Client: The target is a DUF6314 domain-containing protein from Paracoccus: MKGFDLSEFLGEWQVRRRISDAQTGLVTRFQGTAQISDNAFHETGMIQFQNQRLSSQRQYLLEWGDGVVEVRRPDGSPFITLEAQGIQRVVHHCGDDLYRGLFMFASNRRWAEIWTVQGPRKNYRSVSQYWR

The starting antibody Fv is: VH: DVQLQESGPSLVKPSQTLSLTCSVTGDSVRRYQWSWIRKFPGNRLEYMGYVRANGSAVYNPSLKSRISITRDTSKNQYYLDLNSVTTEDTATYYCANENRGYWGQGTLVTVSA VL: DIVLTQSPATLSVTPGNSVSLSCRASQSVSFFLHWYQQKSHESPRLLIKYTSTLESGIPSRFSGSGSGTDFTLSINSVETEDFGMYFCQQSHGNNFTFGGGTKLEIK

Modelled complex:
Amino acid sequence: MKGFDLSEFLGEWQVRRRISDAQTGLVTRFQGTAQISDNAFHETGMIQFQNQRLSSQRQYLLEWGDGVVEVRRPDGSPFITLEAQGIQRVVHHCGDDLYRGLFMFASNRRWAEIWTVQGPRKNYRSVSQYWR
Amino acid sequence: DVQLQESGPSLVKPSQTLSLTCSVTGDSVRRYQWSWIRKFPGNRLEYMGYVRANGSAVYNPSLKSRISITRDTSKNQYYLDLNSVTTEDTATYYCANENRGYWGQGTLVTVSA
Amino acid sequence: DIVLTQSPATLSVTPGNSVSLSCRASQSVSFFLHWYQQKSHESPRLLIKYTSTLESGIPSRFSGSGSGTDFTLSINSVETEDFGMYFCQQSHGNNFTFGGGTKLEIK
Repeated sequence: MKGFDLSEFLGEWQVRRRISDAQTGLVTRFQGTAQISDNAFHETGMIQFQNQRLSSQRQYLLEWGDGVVEVRRPDGSPFITLEAQGIQRVVHHCGDDLYRGLFMFASNRRWAEIWTVQGPRKNYRSVSQYWR
Repeated sequence: DVQLQESGPSLVKPSQTLSLTCSVTGDSVRRYQWSWIRKFPGNRLEYMGYVRANGSAVYNPSLKSRISITRDTSKNQYYLDLNSVTTEDTATYYCANENRGYWGQGTLVTVSA
Repeated sequence: DIVLTQSPATLSVTPGNSVSLSCRASQSVSFFLHWYQQKSHESPRLLIKYTSTLESGIPSRFSGSGSGTDFTLSINSVETEDFGMYFCQQSHGNNFTFGGGTKLEIK
């Protein structure tokens, strides 16, 4: 394929997410929007869990390198690095928890991230879909 | 380690184009955001714009009709062009990677006839 | 544009005392608020990034707090080297702006 440029993903996105918790068997759903700007990923919307609806937001810092973007948590600590390729796997260790991610950049109008999180008190899978 | 250094004229006539160069050492202009910021007499700072890692630029809306920020990755430099200057453009001009704490020394540019 | 209003415009203080400088944003900037010091004839110096993260090499007497629209830079036990201008700056979105500054001067 042609060269892949992560900056093509700047702008506003619709988001739908499903989180499946293997320990409880419960499912959490999210729907909202995300903004990808030069410094940040910022997502807002509503979570639905067990007949409750709650507002939710999620933020990451973005630092753009040569053909990569470094994703950091709001406190500045490192999280993952995304490269200029359409399908890629990432790993992040947080204490005893292991985060395994799969990013799929189908086009500049559609992408997804899938996470499997495993730890002493966590065992869940998250599928997020982004479109515009 | 990282150093930024402005260069260009210190005196520009009204209606002309102000052109400045920022020379970067210790890092690559292919990475991060590289900015131009100016300080007016009276200690007011204005963020003029920046060039992205991909080479595209973002401008302060108040300047968008007359500003251009570009780069040359082979020389590891980036540039400011401000068209149609007036005496109100007299300021100290800084190149910066400000969120990483790097600033040039600043260069005073006076616009007068 | 997101307007950042700094107050007070001038703050006179005796060395050894503590001060707080305010920055208010006209709309939320989340935590994308940074603080700079600028002394006469020098370039700005980054003190605090992302509301509260102290930049490497900055004395621990500097601290930042706040969120959304209200932010504070605190200087515990001001030293003579701290006098000068202080600016807040926001980097929310892609139209970055500076506050008008607070001059910290010796009383």

Consultant: All the structures and outcomes here are computed predictions, and none has been checked by experiment.

Client: I number each chain sequentially and mark the antibody's heavy and light chain residues HC and LC. How does the first round, HC V58P with HC R100M, fare?

Consultant: It brings a large predicted loss, so the starting design remains the running best. HC V58 only grazes target D38, as HC R100 does target E63, yet the variant has no reliable placement on the target. Proline may distort the CDR-H2 backbone, and methionine removes a positive charge near an acid, but either replacement could be responsible.

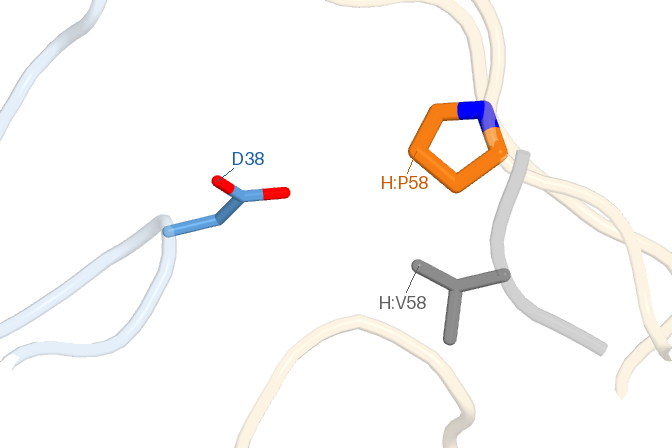
HC V58P beside target D38, with the old side chain gray, the new one orange and the target blue. The close-ups each come from a single predicted structure, whose polar contacts are dashed; only those that persist from model to model count as bonds in the text.

Client: What about HC N54T with LC G93S?

Consultant: The modelled interaction gets weaker. HC N54 hydrogen-bonds to target S7, whereas threonine only brushes target D5 and S7. LC G93 lightly touches target S37, and serine makes no lasting contact. The shorter reach of threonine's polar group may cost the hydrogen bond, though the LC replacement could also contribute.

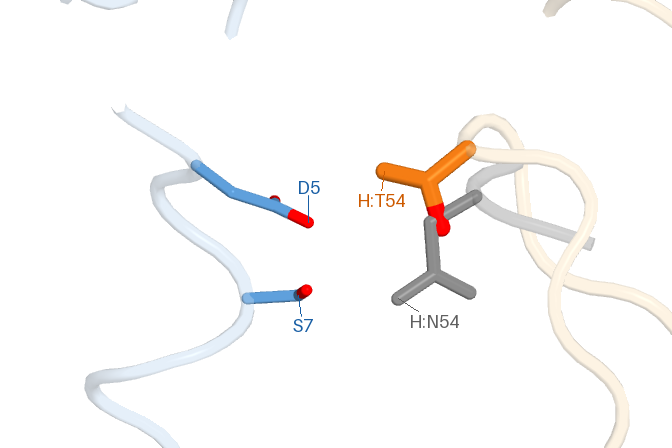
HC N54T with target D5 and S7.

Client: Next comes HC R31Y with LC N94K.

Consultant: That is expected to be a much weaker binder. HC R31 lies against target G65 and LC N94 skims target D38, but no dependable pose emerges once both change. Target G65 sits between the acidic E63 and D66, a stretch that plausibly suits arginine better than tyrosine. The pairing leaves that unproven.

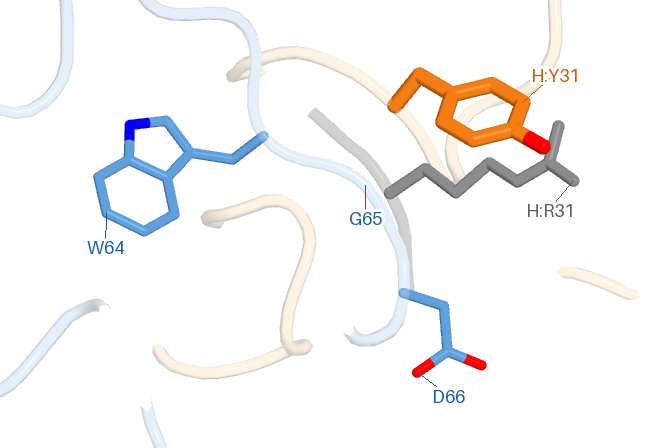
HC R31Y with target W64, G65 and D66.

Client: How do HC R52G and LC F96L do together?

Consultant: The modelled interaction gets far weaker. HC R52 rests against target L10 and D38 and forms a salt bridge with the latter, while LC F96 only just reaches target N39. The variant cannot be placed with confidence. Glycine offers neither charge nor a side chain for packing, which makes it the likelier cause.

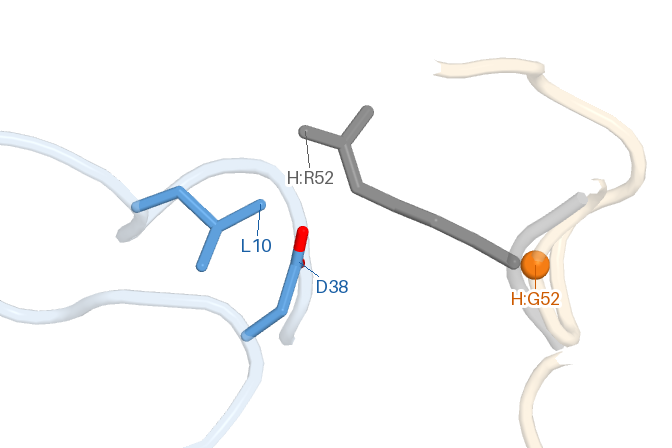
HC R52G, overlaid on the earlier design's pose, with target L10 and D38.

Client: And HC Y32T by itself?

Consultant: It is a predicted loss. Like tyrosine, threonine packs against target E63 and keeps the backbone-to-backbone hydrogen bond with target W64. The differences lie elsewhere: HC R31 leaves target G65, and the hydrogen bonds from LC S30 to target Q59 and from the LC S91 backbone to target N39 disappear. HC R31 and HC R100 gain salt bridges with target E63, without making up the difference. I infer that the ring helps set how the whole Fv sits.

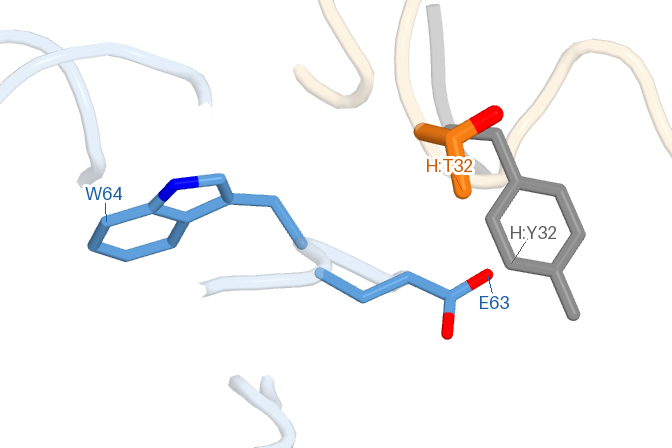
HC Y32T with target E63 and W64.

Client: What happens with HC R31I and LC N94Q?

Consultant: The predicted loss is large, with no trustworthy pose. The original contacts are again HC R31 on target G65 and LC N94 faintly on target D38. Isoleucine, like tyrosine, removes a positive charge near an acidic stretch. However, both rounds also replace LC N94, so neither isolates the arginine.

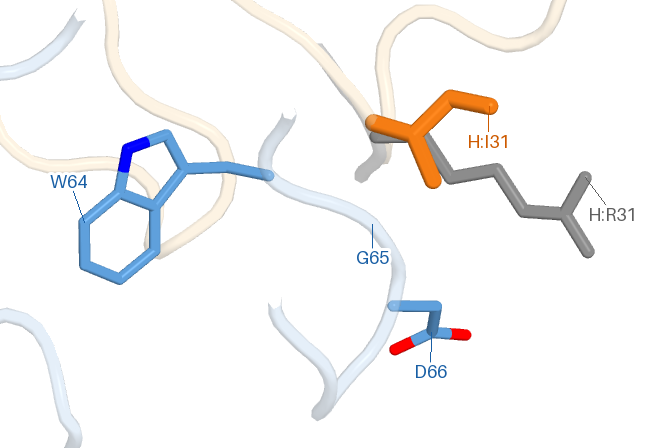
HC R31I with target W64, G65 and D66.

Client: And HC R52S paired with LC N94L?

Consultant: This variant is expected to bind much more weakly, and its position is uncertain. Serine is too short and uncharged to reproduce the arginine's packing on target L10 or its salt bridge with target D38. Leucine may add to the problem by replacing a polar group near that same acid.

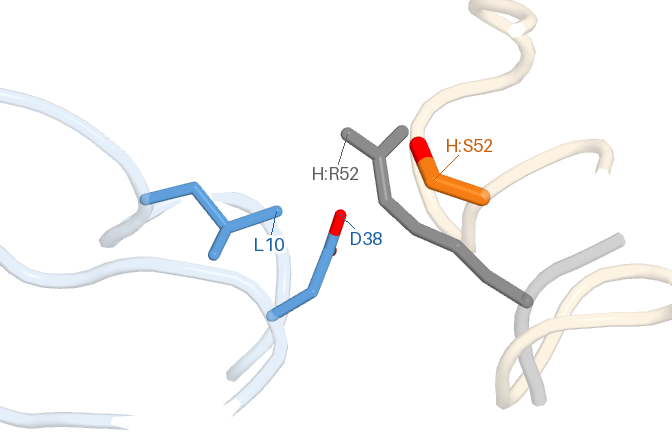
HC R52S with target L10 and D38.

Client: The next round combines HC Y50S and LC S30T.

Consultant: The modelled interaction becomes much weaker. HC Y50 both packs against and hydrogen-bonds to target D38, and LC S30 hydrogen-bonds to target Q59. The variant has no reliable pose to compare. Both replacements keep a hydroxyl, but serine cannot hold it as far out as tyrosine does, so I suspect the HC replacement more.

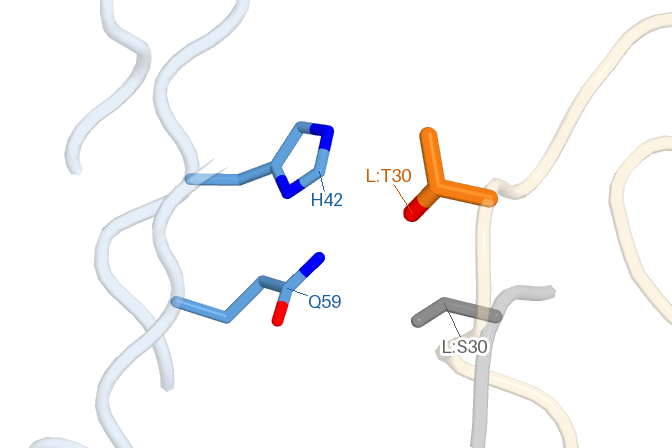
LC S30T with target H42 and Q59.

Client: What do LC Y50W and LC S91Q do?

Consultant: Predicted binding is essentially unchanged, so the starting design stays the running best. Tryptophan keeps the tyrosine's packing against target L61 and extends to target N39. Glutamine hydrogen-bonds to that asparagine, as the serine's backbone does, and HC R100 gains a salt bridge with target E63. There seems to be room for larger side chains here, but the added contacts bring no clear benefit.

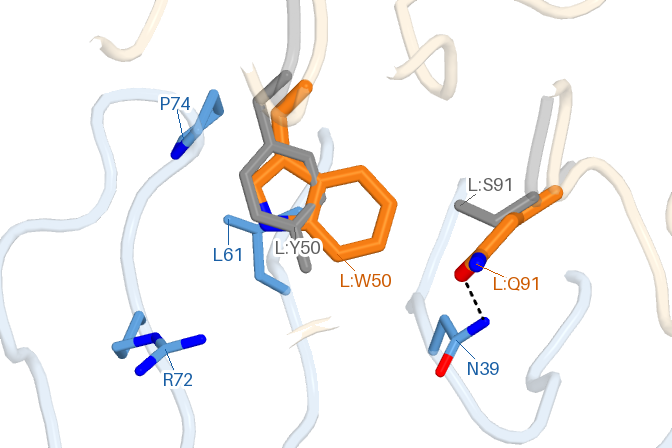
LC Y50W and LC S91Q with target N39, L61, R72 and P74.

Client: How about HC R52H alone?

Consultant: It gives a large predicted loss, and no convincing pose remains. This round isolates the arginine. Histidine is shorter and mostly neutral, so it probably cannot pair with target D38 while reaching target L10. That reading fits the glycine and serine variants too.

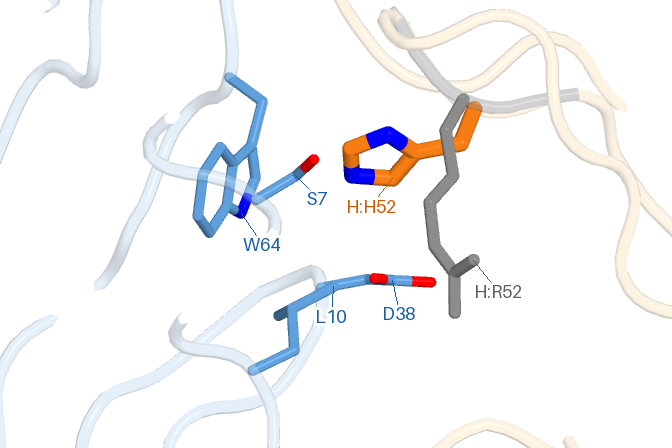
HC R52H with target S7, L10, D38 and W64.

Client: And HC Q33M alone?

Consultant: The modelled interaction gets stronger, and this becomes the running best. Glutamine only brushes target D38 and N39, whereas methionine packs against D38. Its flexible, nonpolar side chain probably fits more snugly beside an aspartate whose polar needs HC Y50 and HC R52 already meet.

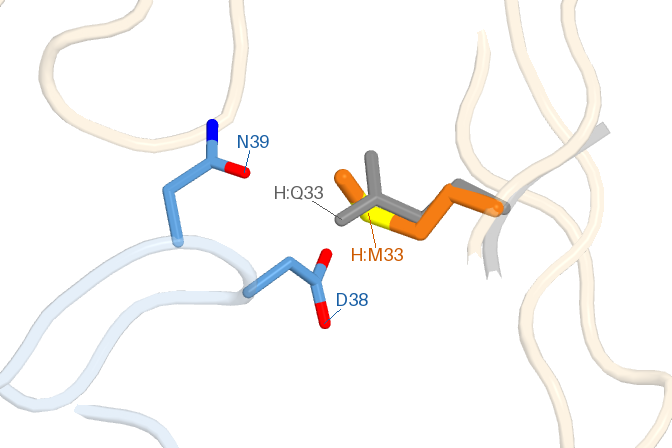
HC Q33M with target D38 and N39.

Client: On top of HC Q33M, what do HC E98T and HC G101A do?

Consultant: They give a predicted gain, and both join the running best. Neither CDR-H3 position holds a steady target contact before or after. Between them, however, HC N99 gains a hydrogen bond to target N39, and HC R100 a salt bridge with target E63. Removing a negative charge may help against this acidic surface, and alanine may steady the loop, but the two cannot be separated. The same salt bridge appears in earlier rounds without a gain, so it is unlikely to be the whole explanation.

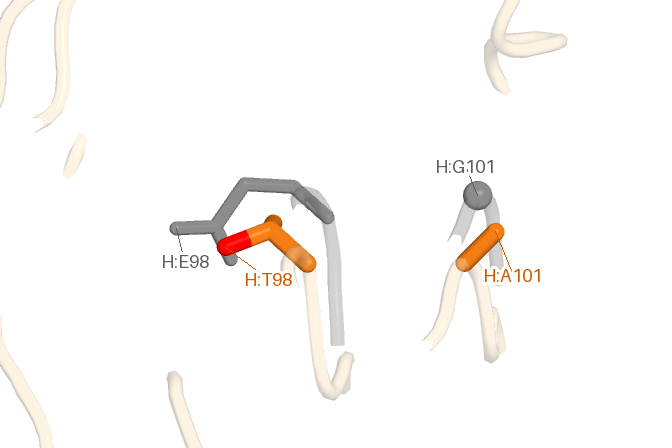
HC E98T and HC G101A, with no target residue near enough to draw.

Client: Next is HC R30K with LC F32V.

Consultant: It is expected to be a weaker binder than the running best. Lysine keeps the arginine's packing against target D66. LC F32, though, lies across target N39, A40 and L61, and valine merely grazes the first two. LC S30 picks up packing and a hydrogen bond with target H42, and LC F31 meets target A40, but these apparently fall short. The missing ring is the likelier cause.

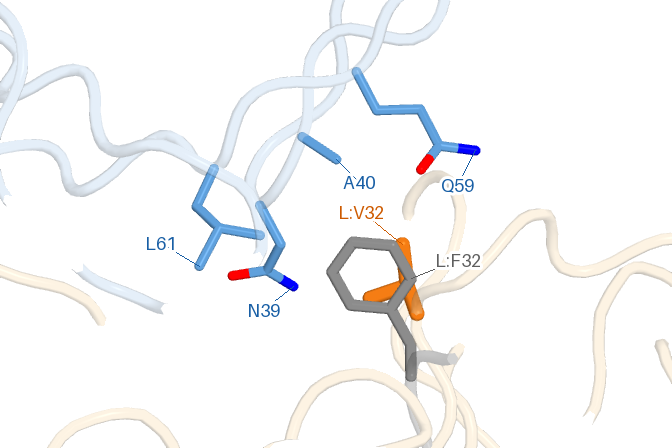
LC F32V with target N39, A40, Q59 and L61.

Client: What of HC R52Y with LC F32R?

Consultant: A large predicted loss follows, with no dependable placement. Tyrosine cannot form the arginine's salt bridge with target D38, and the LC replacement puts a charge where a ring covers target N39, A40 and L61. Earlier rounds make either a plausible cause.

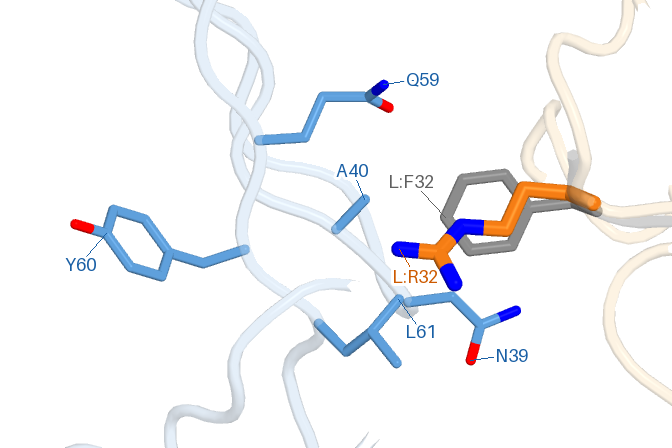
LC F32R, overlaid on the earlier design's pose, with target N39, A40, Q59, Y60 and L61.

Client: And LC F31L?

Consultant: The modelled interaction holds about level, and the replacement is not carried forward. Phenylalanine packs against target Q59, L61 and P74, while leucine only skims Q59 and P74. Neighbouring LC F32 gains packing on target Q59, which may compensate.

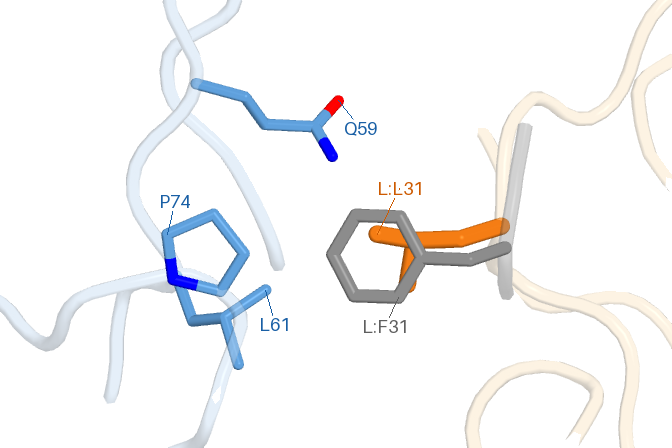
LC F31L with target Q59, L61 and P74.

Client: Which design is best overall?

Consultant: The one carrying HC Q33M, HC E98T and HC G101A. Its interface is predicted with confidence, and it is expected to be a much stronger binder than the start. Its sequence is: VH: DVQLQESGPSLVKPSQTLSLTCSVTGDSVRRYMWSWIRKFPGNRLEYMGYVRANGSAVYNPSLKSRISITRDTSKNQYYLDLNSVTTEDTATYYCANTNRAYWGQGTLVTVSA VL: DIVLTQSPATLSVTPGNSVSLSCRASQSVSFFLHWYQQKSHESPRLLIKYTSTLESGIPSRFSGSGSGTDFTLSINSVETEDFGMYFCQQSHGNNFTFGGGTKLEIK

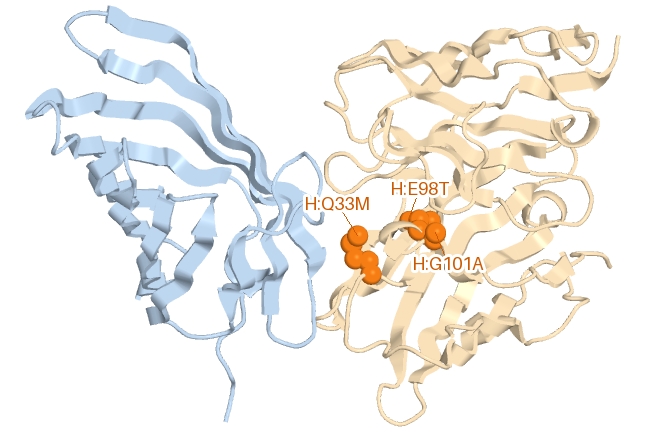
The whole final complex, with the target pale blue, the binder pale orange and the side chains that differ from the start as orange spheres.

Client: So what does this target want from a binder?

Consultant: The predictions favor surrounding target D38 with arginine at HC 52 for a salt bridge, methionine at HC 33 for packing and, on less direct evidence, tyrosine at HC 50 for a hydrogen bond. Along target E63 to D66, they favor an aromatic ring at HC 32, with positive side chains nearby at HC 30, HC 31 and HC 100. In CDR-H3, they prefer threonine at HC 98 together with alanine at HC 101, which seem to help the residues between them engage target N39 and E63.

The surface around target A40 and L61 appears to suit a ring at LC 32, while LC 31 tolerates leucine, and LC 50 and LC 91 accept larger side chains together. Small polar residues at HC 54 and LC 30 supply further hydrogen bonds.

The clearest things to avoid are replacing HC R52 and shrinking HC Y32 to threonine. Paired replacements also argue for caution about losing the rings of HC Y50 or LC F32, changing HC R31, HC N54 or LC N94, and placing proline at HC 58.